# Changes to a nanobody against a 4Fe-4S ferredoxin-type domain-containing protein

A glycine just past the end of a helix, its backbone open to hydrogen bonding, was the most distinctive residue of this site. The target was a 4Fe-4S ferredoxin-type domain-containing protein, and the binder was a nanobody. All structures were modeled, so every effect on binding is a prediction rather than a measurement.

Target sequence: MENIVSEKIDRRKFLAGAGAGSLVLVSLGGCGSSQVRQPGTPHYGMVFDQNKCVGCRDCRIACNETNKLPKGVTRLLLELQDDKIEGKRGYAADRRYVRVSCQQCSDAPCVTVCPTGAAHRDPKTGIVTMYADKCVGCKYCIVACPYNARFINEETKVADNCDFCLHTRLEKGQQPACVEACKYDALVFGDLNDPNSYINKLLAVKDSVRIRPELGTEPSLRYIPIVKQGV

Starting nanobody: EVQLVESGGGLVQAGGSLRLSCAASGRTFRTYYMGWFRQAPGKERTFVARINYGSSDIYYADSVKGRFTISRDNAKNTVYLQMNSLKPEDTAIYYCAAGAVLLSEDNWAYWGQGTQVTVSS

Structure prediction before any mutation:
Amino acid sequence: MENIVSEKIDRRKFLAGAGAGSLVLVSLGGCGSSQVRQPGTPHYGMVFDQNKCVGCRDCRIACNETNKLPKGVTRLLLELQDDKIEGKRGYAADRRYVRVSCQQCSDAPCVTVCPTGAAHRDPKTGIVTMYADKCVGCKYCIVACPYNARFINEETKVADNCDFCLHTRLEKGQQPACVEACKYDALVFGDLNDPNSYINKLLAVKDSVRIRPELGTEPSLRYIPIVKQGV
Amino acid sequence: EVQLVESGGGLVQAGGSLRLSCAASGRTFRTYYMGWFRQAPGKERTFVARINYGSSDIYYADSVKGRFTISRDNAKNTVYLQMNSLKPEDTAIYYCAAGAVLLSEDNWAYWGQGTQVTVSS
Repeated sequence: MENIVSEKIDRRKFLAGAGAGSLVLVSLGGCGSSQVRQPGTPHYGMVFDQNKCVGCRDCRIACNETNKLPKGVTRLLLELQDDKIEGKRGYAADRRYVRVSCQQCSDAPCVTVCPTGAAHRDPKTGIVTMYADKCVGCKYCIVACPYNARFINEETKVADNCDFCLHTRLEKGQQPACVEACKYDALVFGDLNDPNSYINKLLAVKDSVRIRPELGTEPSLRYIPIVKQGV
Repeated sequence: EVQLVESGGGLVQAGGSLRLSCAASGRTFRTYYMGWFRQAPGKERTFVARINYGSSDIYYADSVKGRFTISRDNAKNTVYLQMNSLKPEDTAIYYCAAGAVLLSEDNWAYWGQGTQVTVSS
């Protein structure tokens, strides 16, 4: 009755595990991790508020330092969306930055295409990450990612992605490095399965979008777009 | 980075009450679980209570349930532990802690220095 220390989710069994889908086919393809999060596990997400970002790149610097990324690669980019304007700008000039990274997809192409199960959904956290010792460097995950968020870490020879700092911070009880470094509170991290989390309270009152939601990848990152006055 | 400072400890007679406070600094307090732990002399540190941002996920150790109440004031970045009906067994150093995620019972990133509570019989 009392339960798991950290969780209040009812342990109701989902219906029969032998439901839809060929179980023989599942066994034959059993080298890959399930795309489906285990019942009772968290669903971590992140919100980037374009209205608060000033483009300082402290988030990228902290990410690279914390995750010991070699020069020439990064897990996140802060892109200016208004760089197409060549002329002058008035006070109303848009200054939109987009934090581009792995979207921590609920239906992740990188996990589906990985032949060894190196790219997987962590069973405790639901976070897409890598088993480095299983990665053979085939680059299928890089080709499959529609967000161009995967890359080879040339020091480890392992395909890499933003994993919300799972091993470098979350396992120590800390927030992702980018969230902690942002002085303007443009980034919010949390469990989307907790209706009383701050991230969910934010999403309940602010309109947000996902990048390329039509692709069916189901991104876990959301973006609060710039609100322009008088438009 | 979160810094935590406890206050409100002291000497109290059995049956009495104390209210502990934990002042948190840091811009991300709103996303942290906050908790109280205690360590009696010669014993391992043990869990007392925890609370999420919205005060909707509150949990107590069995030894304190019904006597202690955890609460938080998010506007002041402060967590409280109201301790009623104190017993000599509650004598310990009480620590405030913060963790962004609860993956295990050992998953608390930041700790205060502690405040002594002594319950005399």

Numbering runs sequentially along each chain and follows no antibody scheme. In the starting model, that glycine, target Gly173, shared a backbone hydrogen bond with Ala100 in the binder's CDR3. CDR1 lay against target Gln175, Glu180, Lys183 and Tyr198, while CDR2 reached target Asn196 and Tyr198. Each mutant was made from the running best, initially this design.

1. The first mutant changed Leu102 to Ile and Tyr110 to Val in CDR3. Leu102 had no stable contact, and Tyr110 only grazed target Arg169 and Gln174. The mutant was predicted to bind about as tightly as the running best, and was not kept. Neither new residue engaged the target, suggesting that these side chains contributed little directly.

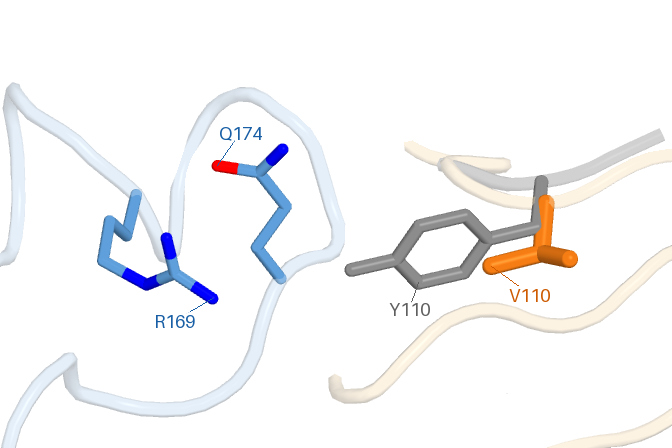
Binder Tyr110 to Val is shown with the old side chain in gray, the new one in orange, and target Arg169 and Gln174 in blue. Only one of the repeated predictions is pictured each time, with dashes for its possible hydrogen bonds; some don't hold up in repeat predictions, and the text doesn't count them.

2. Glu105, a CDR3 residue with no lasting target contact, was changed to Pro. Set against the running best, this mutant was a weaker predicted binder, and it was dropped. Pro105 made no contact either. The contacts did not explain the loss, though proline may have restricted the loop's shape.

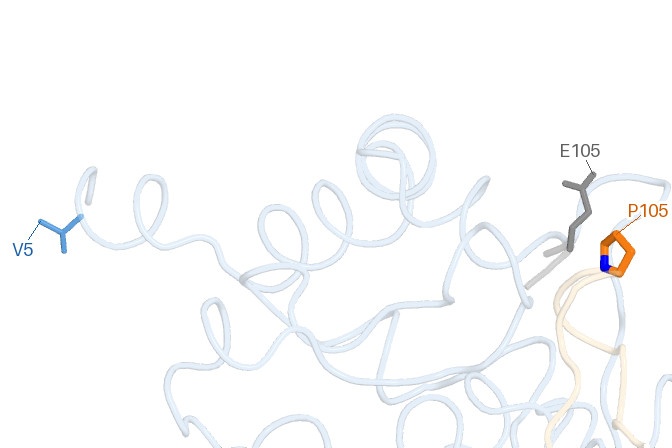
Binder Glu105 to Pro is shown with target Val5.

3. Tyr32 in CDR1 was changed to Arg. The tyrosine had rested against target Gln175 and hydrogen bonded to Glu180. Placed in the running best, the change shifted predicted binding very unfavorably and was discarded. No reliable bound arrangement emerged. Arginine might seem a natural partner for a glutamate, but it probably could not replace the fit of the aromatic ring and its hydroxyl.

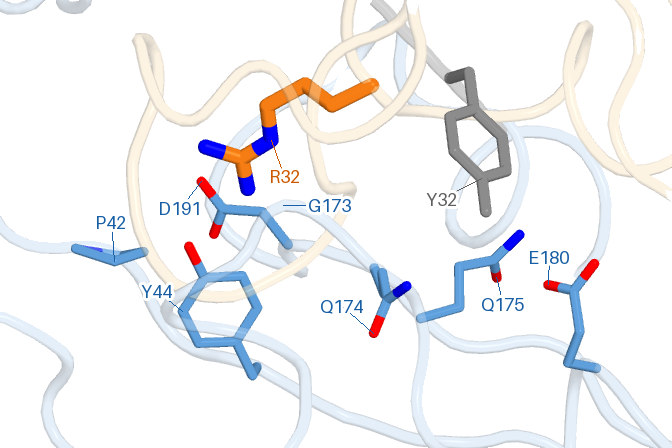
Binder Tyr32 to Arg is overlaid on the earlier design's pose, near target Tyr44, Gln175 and Glu180.

4. Ala100 in CDR3 was changed to Pro. Besides its backbone bond to target Gly173, the alanine had nestled against Gln174 and Gln175. With the running best as the baseline, the change sharply lowered computed affinity, so alanine stayed. The binder could not be placed with confidence. Proline lacks an amide hydrogen and constrains the backbone, either of which could have disrupted the pairing with Gly173.

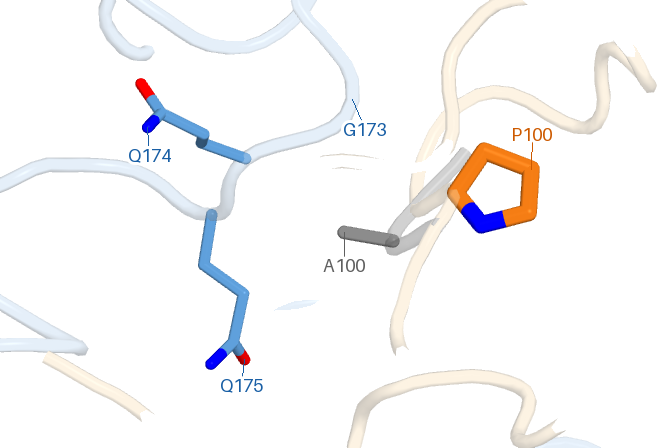
Binder Ala100 to Pro is shown beside target Gly173, Gln174 and Gln175.

5. This mutant combined Thr31 to Ser in CDR1 with Asn107 to Ser in CDR3. Thr31 had hydrogen bonded to target Gln175 and touched Tyr198, while Asn107 had bonded to the backbone of target Glu171. After these changes, the binder showed a predicted gain in affinity and became the running best. Ser31 bonded to Gln175 through its backbone, and Ser107 only brushed the target from Leu170 to Gly173. Smaller side chains may have let the loops settle more comfortably, but neither change could be credited alone.

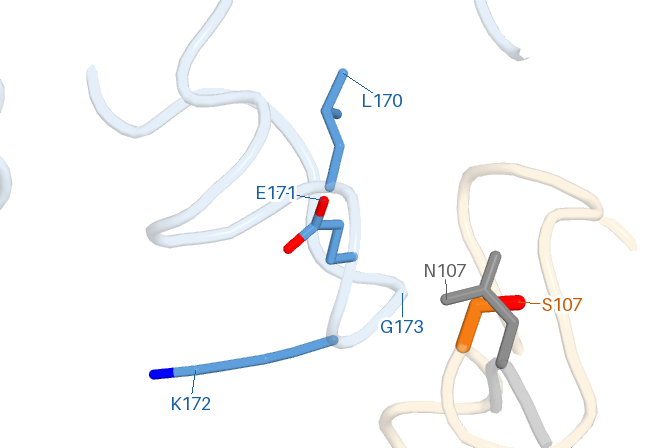
Binder Asn107 to Ser is shown with target Leu170, Glu171, Lys172 and Gly173.

6. Binder Tyr32 and Ser107 were both changed to His. Tyr32 had engaged target Gln175 and Glu180, and Ser107 had lain lightly against the helix end around target Glu171. The mutant was predicted to bind far less tightly than the running best, and was set aside. His32 still touched Gln175 but lost the bond to Glu180. His107 pressed against Glu171 and bonded to its backbone, while binder Ala109 lost its packing against target Gln174. Given the earlier arginine result, removing the tyrosine was a plausible cause, although His107 may have shared in it.

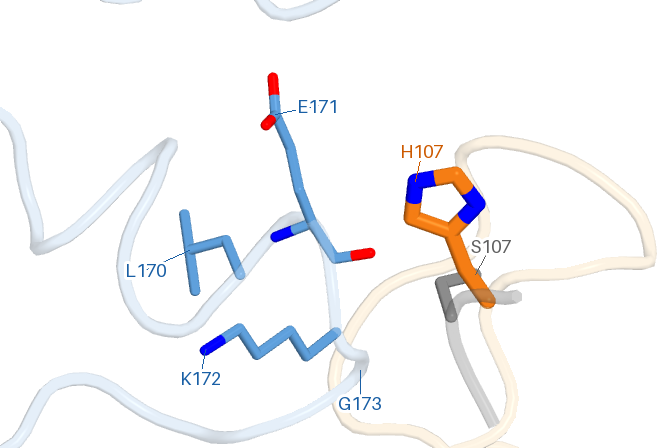
Binder Ser107 to His is shown along the target from Leu170 to Gly173.

7. In CDR3, Ala109 was changed to Gly and Tyr110 to Asp. Ala109 had sat against target Gly173 and Gln174, while Tyr110 had skimmed Arg169 and Gln174. Compared with the running best, the mutant was a weaker binder in the model and was not retained. Gly109 made only faint contact with target Lys172 and Gly173, and Asp110 formed no salt bridge with Arg169. Losing the alanine methyl may have cost packing and loosened the loop, though the aspartate could also have mattered.

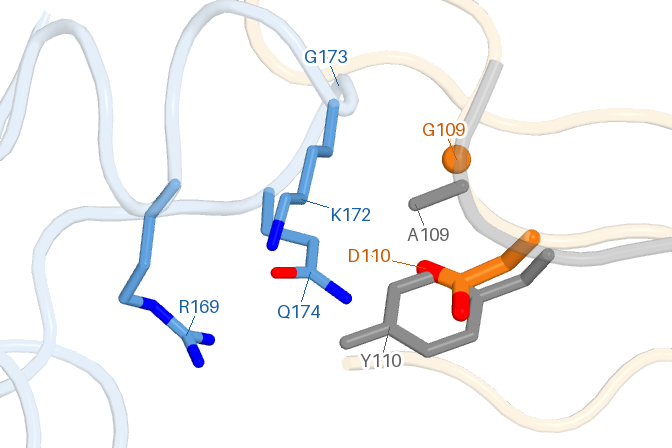
Binder Ala109 to Gly and Tyr110 to Asp are shown with target Arg169, Lys172, Gly173 and Gln174.

8. In CDR1, Arg27 was changed to Asn and Thr28 to Val. In the running best, Arg27 had bonded to the backbones of target Glu180 and Cys182, lain along Lys183 and formed a salt bridge with Asp185. Thr28 had only grazed target Gln175 and Glu180. The pair shifted predicted binding unfavorably and was dropped. Asn27 scarcely reached Asp185, and Val28 brushed Gln175. The short, neutral asparagine probably could not replace the arginine's network, even though binder Arg30 took up a salt bridge with Asp185. The valine's share remained unknown.

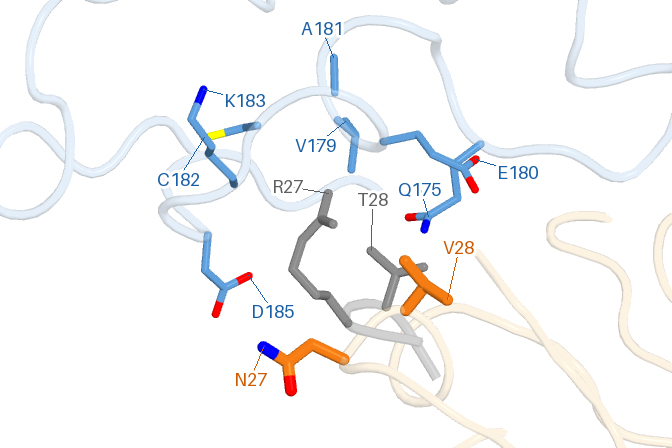
Binder Arg27 to Asn and Thr28 to Val are shown near target Gln175, Glu180, Cys182, Lys183 and Asp185.

9. Gly99 in CDR3, in glancing contact with target Gly173, was changed to Ala. This kept computed affinity near the baseline, and the running best stayed as it was. Ala99 touched Gly173 just as lightly, while binder Arg27 lost its packing against target Lys183. There seemed to be room for a methyl group, with no evident benefit.

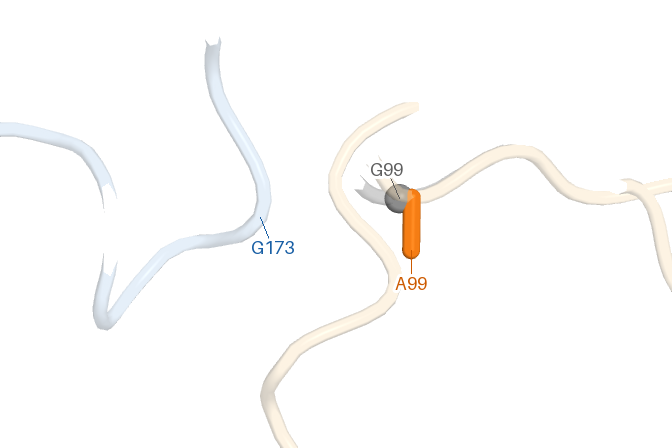
Binder Gly99 to Ala is shown beside target Gly173.

10. Tyr53 in CDR2, which had leaned on target Tyr198, was changed to Leu. The binder showed a predicted gain in affinity over the running best, and the change was carried forward. Leu53 lay against target Asn196 and Ser197 instead. Binder Ser56 lost its contacts with Asn196, and binder Asp57 came near the like charge of target Asp194. The compact nonpolar side chain apparently fitted this loop well enough to outweigh those costs.

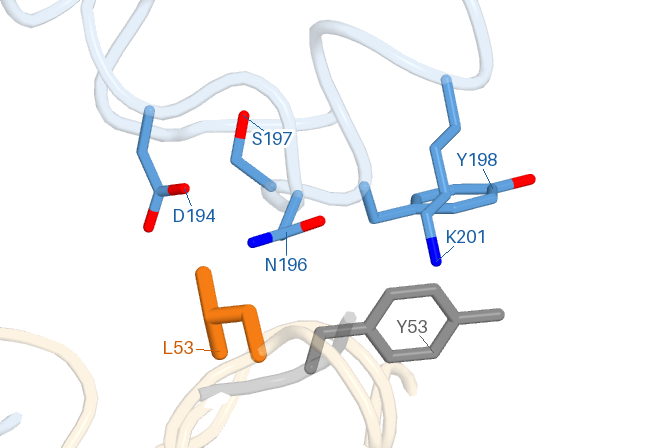
Binder Tyr53 to Leu is shown with target Asp194, Asn196, Ser197 and Tyr198.

11. This mutant changed Ala100 to Tyr and Ser107 to Gln in CDR3. Ala100 had held its place against target Gly173, Gln174 and Gln175, and Ser107 had skimmed Glu171 to Gly173. The mutant was predicted to bind far less tightly than the running best and was discarded. The model gave no dependable pose from which to read contacts. A tyrosine ring was probably too bulky where the two backbones met, though the glutamine was not tested separately.

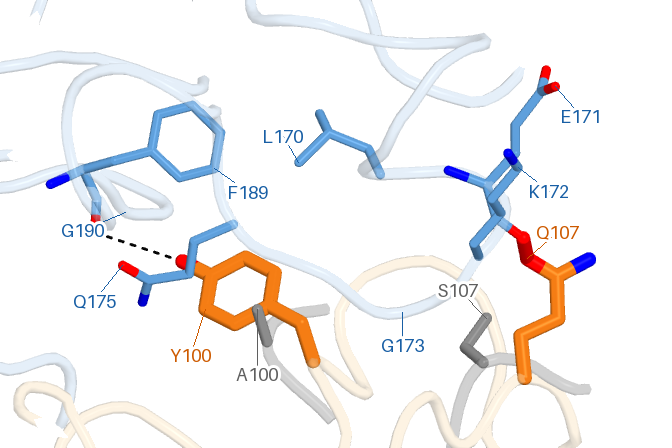
Binder Ala100 to Tyr and Ser107 to Gln are shown near target Glu171, Gly173, Gln175 and Phe189.

12. Binder Leu53 was changed to Trp, and Ser107 back to Asn. The leucine had rested on target Asn196 and Ser197, and the serine had made only light contact around target Lys172. Set against the running best, this was a weaker predicted binder, and it was not kept. Trp53 lay against target Tyr198 and Lys201, while Asn107 bonded to the backbones of target Leu170 and Glu171. Binder Asn52 and Ser56 gained hydrogen bonds too. Such bonds compete with water and may not have repaid the loss of the leucine's fit, but the two changes could not be disentangled.

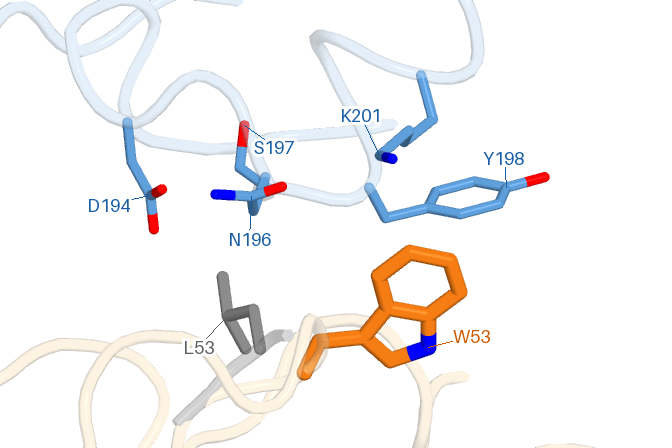
Binder Leu53 to Trp is shown with target Asn196, Ser197, Tyr198 and Lys201.

13. In CDR3, Val101 was changed to Phe and Leu103 to Ala. Val101 had contacted target Tyr44 and Leu170. Leu103 had covered target Thr125, Leu170 and Glu171, with a backbone hydrogen bond to Lys124. Placed in the running best, the pair shifted predicted binding very unfavorably and was rejected. No trustworthy complex was obtained. The phenylalanine may have crowded this largely nonpolar patch, the alanine may have left it uncovered, or both.

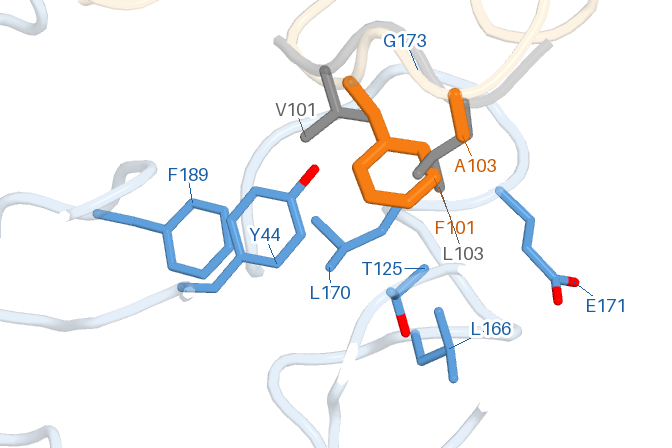
Binder Val101 to Phe and Leu103 to Ala are shown near target Tyr44, Thr125, Leu170 and Glu171.

14. Thr28 to Ser in CDR1 was combined with Gly99 to Ala in CDR3. The old residues had only grazed target Gln175 and Gly173, respectively. The pair raised computed affinity above the baseline, and this mutant became the running best. The new residues made the same faint contacts. Binder Asp57 no longer sat close to target Asp194, and binder Val101 lost contact with target Leu170. Eased charge repulsion may have helped, but the contacts offered no clear explanation. Ala99 alone had been neutral in an earlier background, which pointed to Ser28 or the combination.

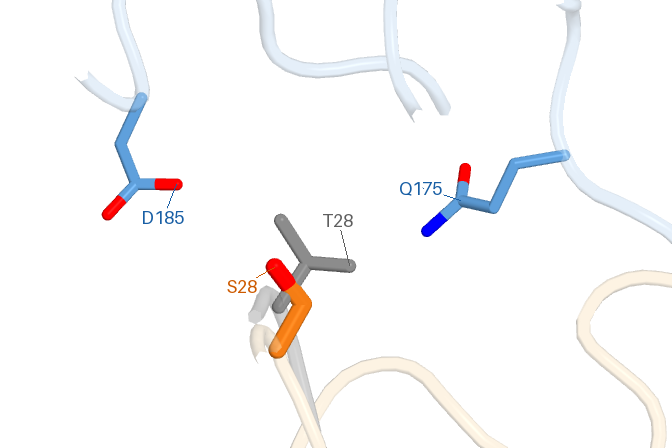
Binder Thr28 to Ser is shown with target Gln175 and Asp185.

15. Leu53 in CDR2, still lying against target Asn196 and Ser197, was changed to Gln. The binder showed a predicted loss in affinity relative to the running best, so leucine stayed. Gln53 only brushed target Asp194 and Asn196, although binder Val101 regained contact with target Leu170. Glutamine is close to leucine in size, so the position seemed to prefer a branched, nonpolar side chain despite its polar neighbors.

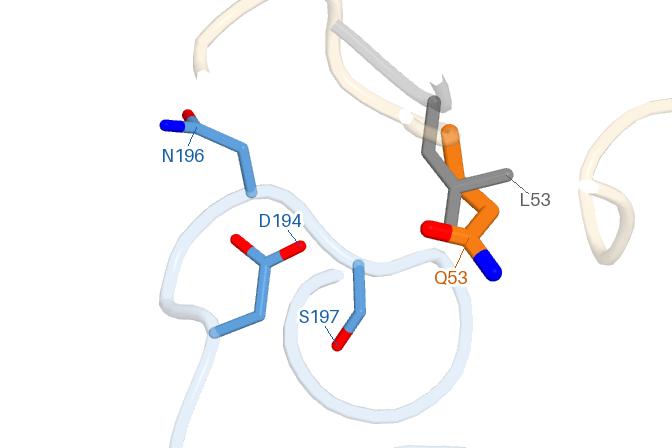
Binder Leu53 to Gln is shown with target Asp194, Asn196 and Ser197.

The overall best was mutant 14, which carried Thr28 to Ser, Thr31 to Ser, Tyr53 to Leu, Gly99 to Ala and Asn107 to Ser. It was predicted to bind far better than the starting nanobody, and its interface was modeled with confidence.

Final nanobody: EVQLVESGGGLVQAGGSLRLSCAASGRSFRSYYMGWFRQAPGKERTFVARINLGSSDIYYADSVKGRFTISRDNAKNTVYLQMNSLKPEDTAIYYCAAAAVLLSEDSWAYWGQGTQVTVSS

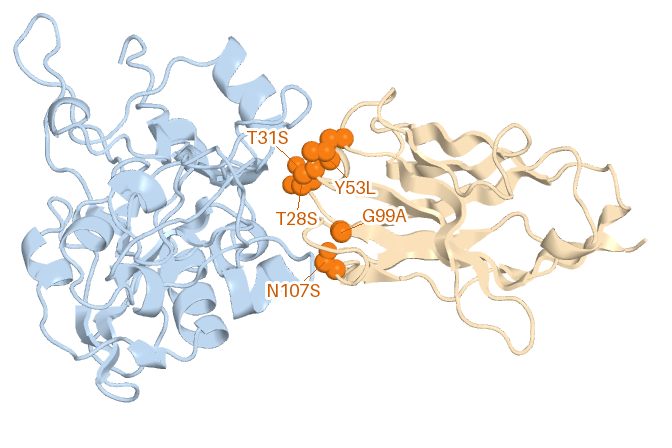
The whole final complex is shown with the target in pale blue, the binder in pale orange, and the side chains that differ from the start as orange spheres.

Against this target, the predictions favored a CDR3 that approached closely, with Ala100 pairing with the backbone of target Gly173 and Ala109 packed alongside. Medium-sized aliphatic side chains at binder positions 101 and 103 covered target Tyr44, Thr125 and Leu170. In CDR1, the models favored keeping the long, positive Arg27 for target Asp185 and the nearby backbone, and keeping Tyr32, although its early contacts with target Gln175 and Glu180 were not among the firm ones in the final model. In CDR2, Leu53 suited target Asn196 and Ser197 better than tyrosine or glutamine did. Serines at binder positions 28, 31 and 107 accompanied predicted gains, always as part of paired changes.

The predictions argued against proline at binder positions 100 and 105, and against replacing Tyr32. Less directly, paired changes argued against bulk at 100, 101 or 107, and against shortening Arg27, Leu103 or Ala109. Extra hydrogen bonds were a poor guide to predicted affinity, which seemed to depend more on side chains of suitable size and shape.